The target is a DUF3158 family protein from Gammaproteobacteria, possibly a single domain of it. The site combines helical residues (including F10, R11, A63, M64 and Q67), strand residues (Q16 to Q19, L29 and R32) and the loop residues Q34 and R36.

Target sequence: MLAQAGTYPFRLLPIQLAQQTTGAGTVFLRWRRQDRSAMGVALWQELMESPATPDTLIDDLFAMEVQRVVLNMQISLLHTLGRQAVDCASKLDQAHAVYQRRSGTAASQPGSNGAAHT

The binder is a nanobody with this starting sequence: QVQLAETGGGLVQPGGARTLSCAASESISNFYAMGWYRQAPGKPRELVAEIFDDGDTRYGDSLKGRFTISRDNAANTVNLQMNNLAPEDTALYYCNAEDLTGIIHQDYWGQGTQVTVSS

The predicted pose of the binder on its target:
Amino acid sequence: MLAQAGTYPFRLLPIQLAQQTTGAGTVFLRWRRQDRSAMGVALWQELMESPATPDTLIDDLFAMEVQRVVLNMQISLLHTLGRQAVDCASKLDQAHAVYQRRSGTAASQPGSNGAAHT
Amino acid sequence: QVQLAETGGGLVQPGGARTLSCAASESISNFYAMGWYRQAPGKPRELVAEIFDDGDTRYGDSLKGRFTISRDNAANTVNLQMNNLAPEDTALYYCNAEDLTGIIHQDYWGQGTQVTVSS
């Protein structure tokens, strides 16, 4: 399945993998019916369990579900990494602010009337 | 960001005809498919028609051959010709465009245009 988009017409499959965006802006993959009337892994399970589903499709449908699970895990990890990077930057900003207050207070106390002119 | 704009909605008498048009912010030839969906109050959204990049078409089960989808490459629109309209065709009609990357589908939706068939 994964290598074969041009070999199997996607129009013949009754369900599709589709990108979804959560309210939090996280993207993930979800099964949906071609006509968009329903969503969820139950669609895949019903298709796999139906005696009407041709045996020749079963390996491909399984490979697609494996890909959905693996890709969703990878997406979740990348989102977590991004959030941690933002948190790290925030902590570094705070540290710089503390450092600048200590250093800036010392630097701003020289003879500010230009006494250091030489 | 893909933007879709529907036109052609409005009030129509039973037995009448109407053409809906969907204009896209980019070339319609870039999409795997474009189509029309509709939603009447209190009902789920349903497929009306799709047209694919090779010109193949698909229609929802409830339309009884009364509707025709087509591309107009010169106008950069996808059009839905609706004939013999009945009160059950009253709905908000949405344009859809679909990208396919590998095995993964991504949809874009218009704001919708209301079609009302007077009783």

Numbering runs sequentially along each chain, without an antibody scheme. All structures and outcomes here are predictions rather than measurements. Each mutant is built on and compared with the reference, the best design so far. Mutated residues are always the binder's, and their contact partners are the target's.

Problem: E98, in CDR3, forms salt bridges with target R32 and R36. What does E98S do?

Solution: Predicted binding is about unchanged, and the reference stays. Serine only grazes the arginines, while binder N96 gains a hydrogen bond to R36. The bridges seem dispensable, or else compensated.

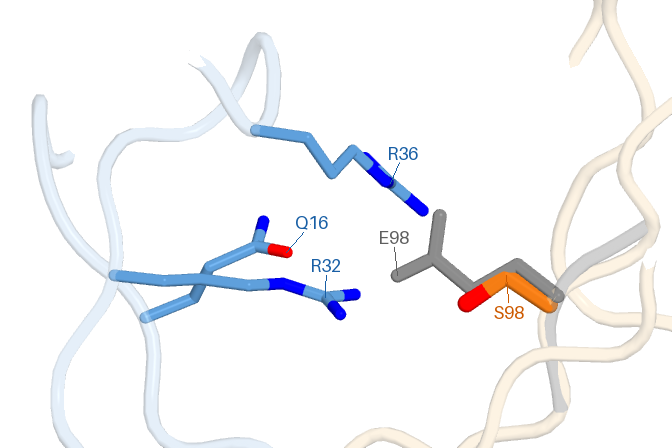
E98S near target Q16, R32 and R36, with the old side chain gray, the new one orange and target residues blue. Each close-up shows one of several predicted models, with close polar atoms joined by dashes; only those that persist from model to model count as bonds in the text.

Problem: R58, in CDR2, hydrogen-bonds to target Q34. How does R58M fare?

Solution: It ranks far lower, and the complex cannot be modelled reliably. Methionine lacks arginine's charge and hydrogen-bond donors, though one lost bond hardly explains so large a drop.

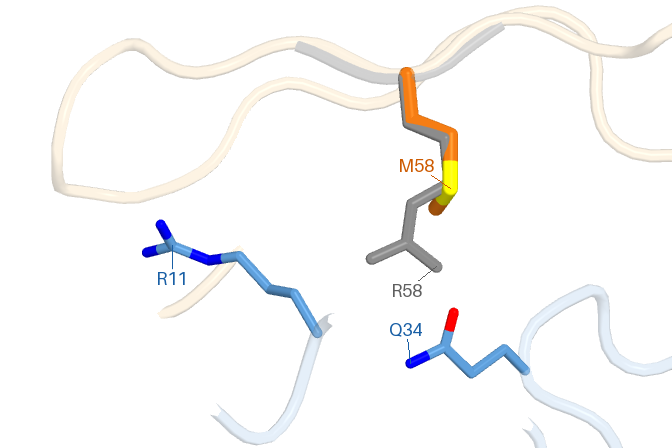
R58M laid onto the reference pose, with target R11 and Q34.

Problem: In CDR2, D53 forms a salt bridge with target R11. In CDR3, D99 has no steady partner, while H105 lies against Q16, L17 and A18 and makes backbone hydrogen bonds to L17 and Q19. What follows from D53N/D99L/H105F?

Solution: Predicted binding is improved, and this mutant becomes the reference. F105 keeps the backbone bonds and reaches F10, N53 only brushes R11, and L99 has no steady partner either. Aromatic contact with F10 may help, but the three mutations share the credit.

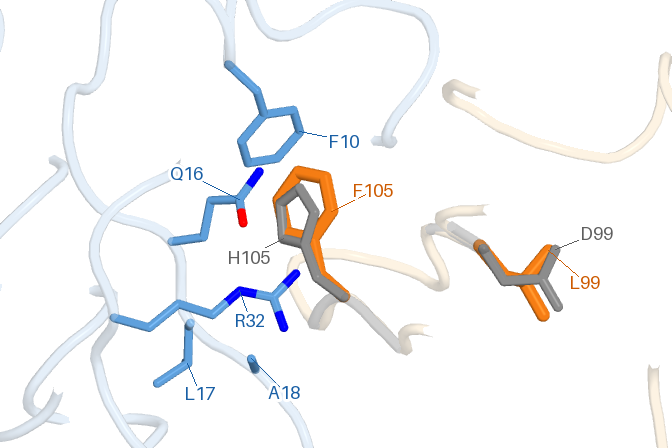
H105F and D99L, with target F10, Q16, L17, A18 and R32.

Problem: Y32, in CDR1, lightly touches target F10 and R11. What about Y32D?

Solution: Expected affinity falls sharply, and no dependable binding geometry emerges. The light contacts do not explain this, although the ring may support neighbouring loops.

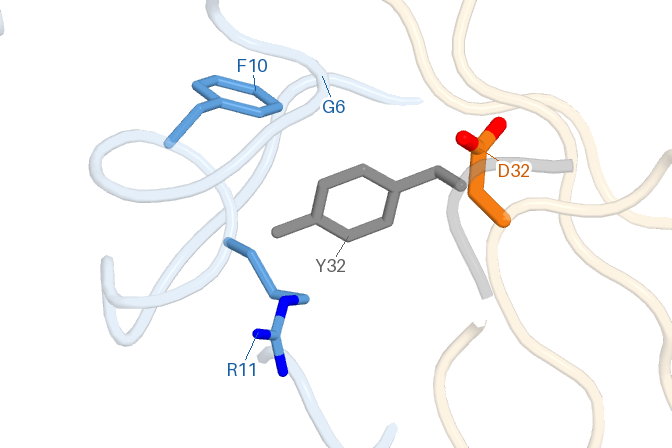
Y32D, with target G6, F10 and R11.

Problem: N96, in CDR3, grazes target R36. F105 rests against F10, Q16 and A18. How does N96R/F105L compare?

Solution: It is predicted to bind more weakly. L105 keeps the same partners, but R96 brings positive charge close to R32 and R36. Binder D107 loses its bridge to R36 as binder E50 gains one, and binder I103 leaves F10. Repulsion is a plausible cause, though the smaller leucine may contribute.

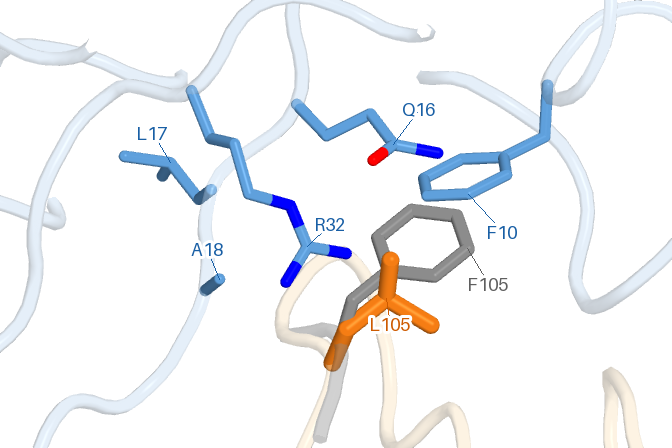
F105L, with target F10, Q16, L17, A18 and R32.

Problem: D56, in CDR2, pairs with the charge of target R11, and N96 sits at the edge of R36. What happens with D56Q/N96Q?

Solution: The ranking hardly moves, so the reference stands. Q56 lies against R11 and hydrogen-bonds to it, apparently an adequate substitute for the salt bridge. Q96 remains marginal.

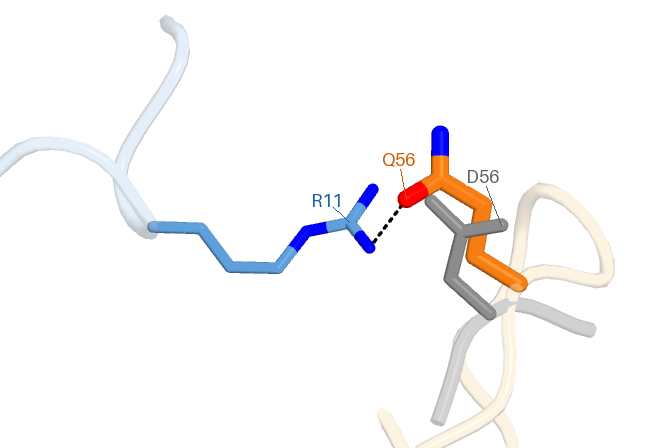
D56Q beside target R11.

Problem: Y32 brushes target F10 and R11. In CDR3, G102 brushes A5 and F10, and D107 forms salt bridges with R32 and R36. What is the effect of Y32E/G102K/D107S?

Solution: Predicted binding is reduced. E32 gains a bridge to R11, and binder E50 one to R36. However, S107 keeps only a hydrogen bond to R32, K102 scarcely meets F10, and binder I103 leaves Q67. Losing the aspartate or the tyrosine ring may outweigh the gains.

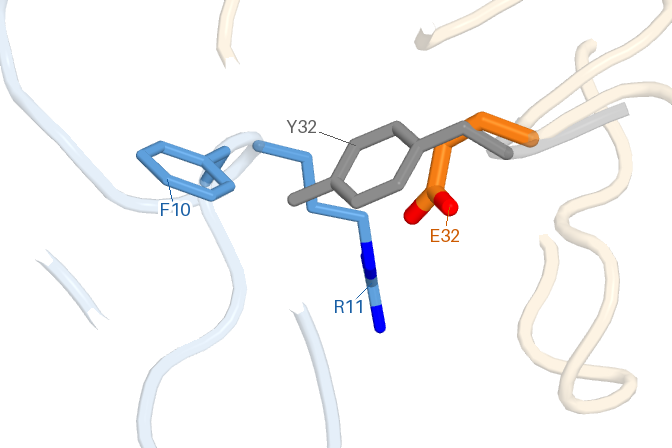
Y32E, with target F10 and R11.

Problem: R58 bonds to target Q34, F105 covers F10, Q16 and A18, and D107 bridges R32 and R36. Where does R58L/F105N/D107W rank?

Solution: Far lower, with no trustworthy placement on the target. Three sets of contacts are disturbed at once, and replacing R58 alone was already very costly.

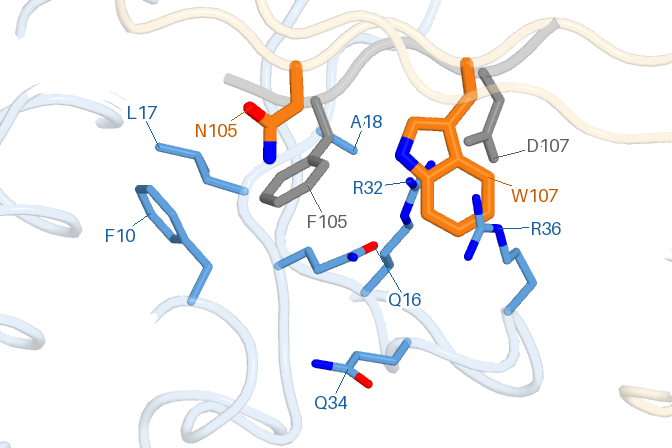
F105N and D107W laid onto the reference pose, with target F10, Q16 to A18, R32, Q34 and R36.

Problem: G102 has faint contact with target A5 and F10, and D107 holds R32 and R36. What does G102Y/D107F do?

Solution: The pair is expected to reduce affinity. Y102 meets A5 and Q67, and F107 lies against A18, R32 and R36, while binder F105 loses A18. The added rings probably do not repay the lost charge pairing or glycine flexibility.

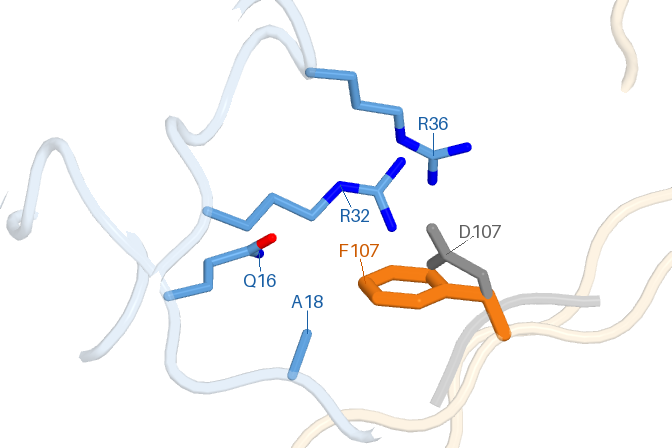
D107F, with target Q16, A18, R32 and R36.

Problem: In CDR3, I103 nestles against target L2, F10, L17, M64 and Q67, and Q106 rests on Q19. How does I103W/Q106S fare?

Solution: It is predicted to bind more tightly and becomes the reference. W103 contacts L2, F10, A63 and M64, and S106 hydrogen-bonds to Q19. The broad indole may suit this largely nonpolar patch, though either mutation could drive the gain.

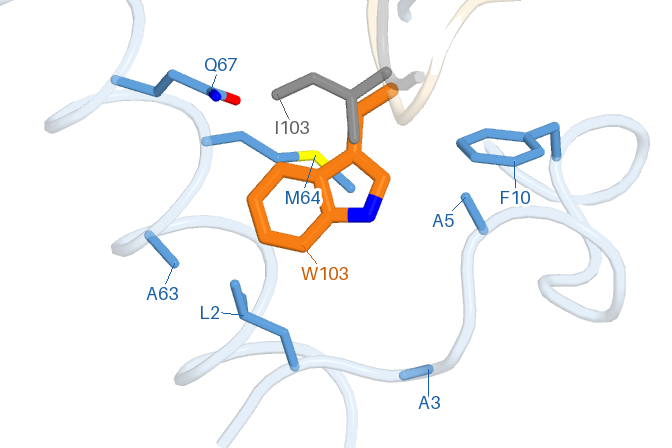
I103W, with target L2, F10, A63, M64 and Q67 among its surroundings.

Problem: R58 now only skims target Q34 and D35, and G102 skims A5 and F10. What comes of R58G/G102D?

Solution: Predicted binding is greatly reduced, and the binder's position becomes uncertain. Such faint contacts offer no explanation, so these residues may instead help shape the binder.

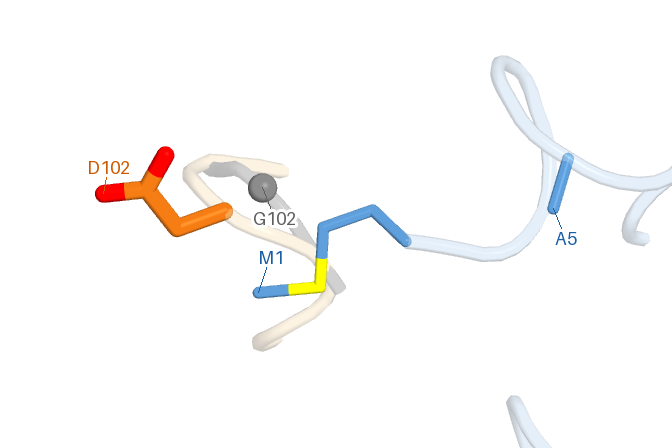
G102D, with target M1 and A5.

Problem: E98 bridges target R32 and R36, and W103 covers L2, F10, A63 and M64. What about E98K/W103Y?

Solution: This mutant ranks lower. K98 places like charge near R36. Y103 touches F10, L17, M64 and Q67 but loses L2 and A63, and binder R58 regains its bond to Q34. Repulsion, the smaller ring or both could be responsible.

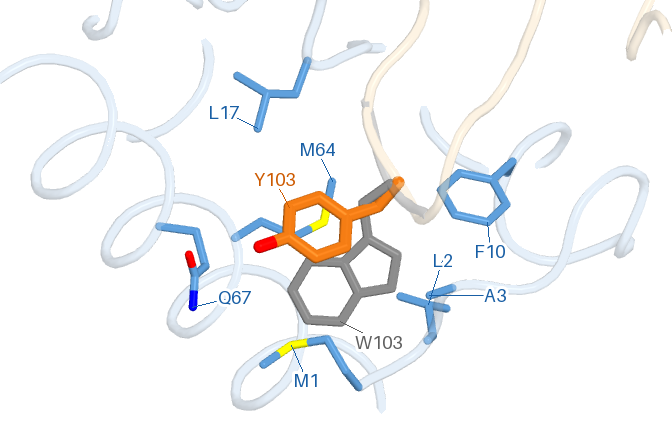
W103Y, with target L2, F10, L17, M64 and Q67 among its surroundings.

Problem: W103 sits on the patch around target F10 and M64, and its neighbour I104 contacts L17, Q19 and L29. What does W103L/I104L give?

Solution: Expected affinity drops steeply, with no reliable model of the complex. Both positions remain hydrophobic, which suggests that size and branching matter too.

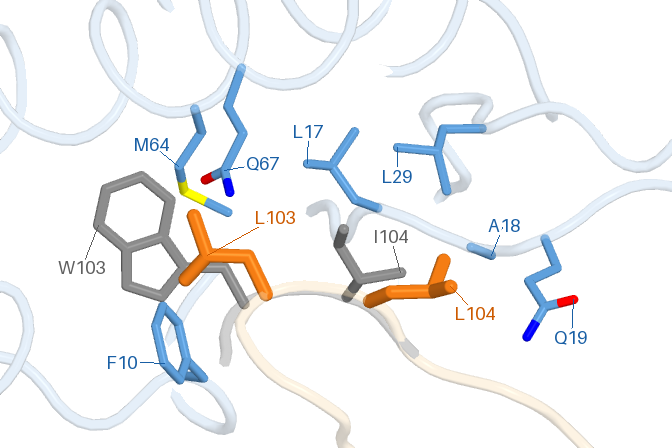
W103L and I104L, with target F10, L17 to Q19, L29, M64 and Q67.

Problem: D56 bridges target R11, while W103 and F105 flank F10. How does D56G/W103I/F105Y compare?

Solution: It ranks much lower, and its docking is unresolved. Earlier references carried isoleucine at 103, so suspicion also falls on the missing side chain at 56 and the added hydroxyl at 105.

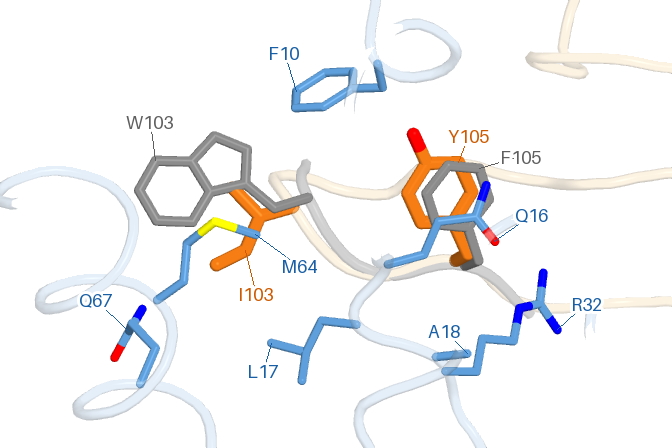
F105Y and W103I, with target F10, Q16 to A18, R32, M64 and Q67.

Problem: F105 touches target F10, Q16 and A18, and S106 hydrogen-bonds to Q19. What is the result of F105Y/S106R?

Solution: It is predicted to bind far more weakly. Y105 retains the backbone bonds but loses F10, and R106 leans on Q19 without the hydrogen bond. The hydroxyl may fit poorly, and extra positive charge may not suit this arginine-rich site.

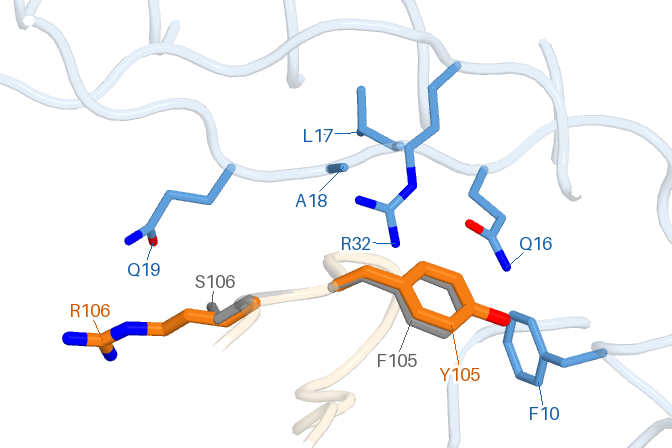
F105Y and S106R, with target F10, Q16 to Q19 and R32.

Problem: E98 still forms salt bridges with target R32 and R36. What does E98Q do?

Solution: It is expected to enhance affinity and becomes the reference. Q98 only brushes Q16, R32 and R36, while binder W103 gains contact with Q67. Since serine made little difference earlier, the charge seems unnecessary. Glutamine may keep useful bulk while being easier to bury, though the contacts do not settle this.

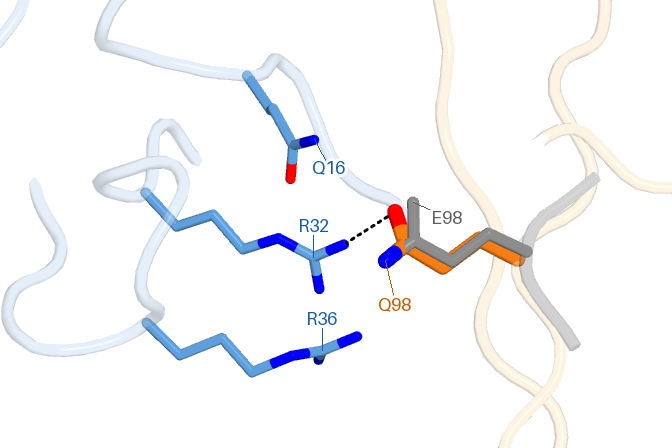
E98Q, with target Q16, R32 and R36.

The best design is this last mutant, carrying D53N/D99L/E98Q/I103W/H105F/Q106S. It ranks far higher than the start, and its predicted interface is moderately confident.

Final sequence: QVQLAETGGGLVQPGGARTLSCAASESISNFYAMGWYRQAPGKPRELVAEIFNDGDTRYGDSLKGRFTISRDNAANTVNLQMNNLAPEDTALYYCNAQLLTGWIFSDYWGQGTQVTVSS

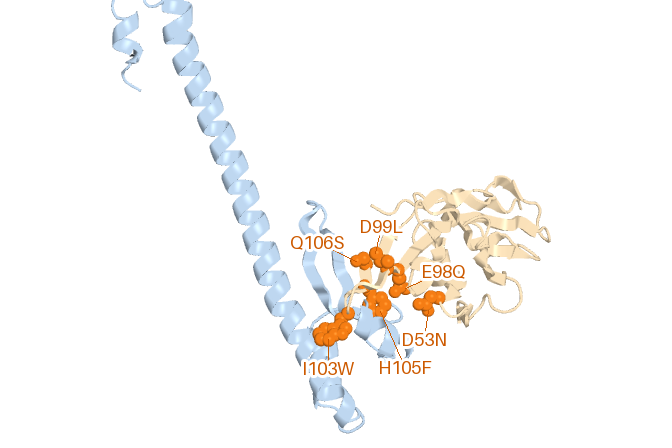
The final complex, with the target pale blue, the binder pale orange and side chains that differ from the start as orange spheres.

Against this target, the predictions favor a hydrophobic CDR3 that pairs backbone to backbone with target L17 and Q19. Binder L100, W103 and F105 gather around target F10, the tryptophan extends to A63, M64 and Q67, and binder I104 covers L29. A small polar residue at binder position 106 can hydrogen-bond to Q19.

The target's arginines are best met with a mix of acidic and neutral polar groups. Binder D54 and D56 pair with R11, with binder F52 alongside, although glutamine is tolerated at 56. Binder D107 bridges R32 and R36, binder Y37 and N96 hydrogen-bond to R36, and neutral glutamine is preferred at 98.

The predictions also favor keeping binder Y32 and R58, which matter more than their contacts suggest. On the weaker evidence of combined mutations, they favor keeping G102 and D107 and avoiding positive charge at 96, 98 or 106, smaller side chains at 103, and tyrosine at 105.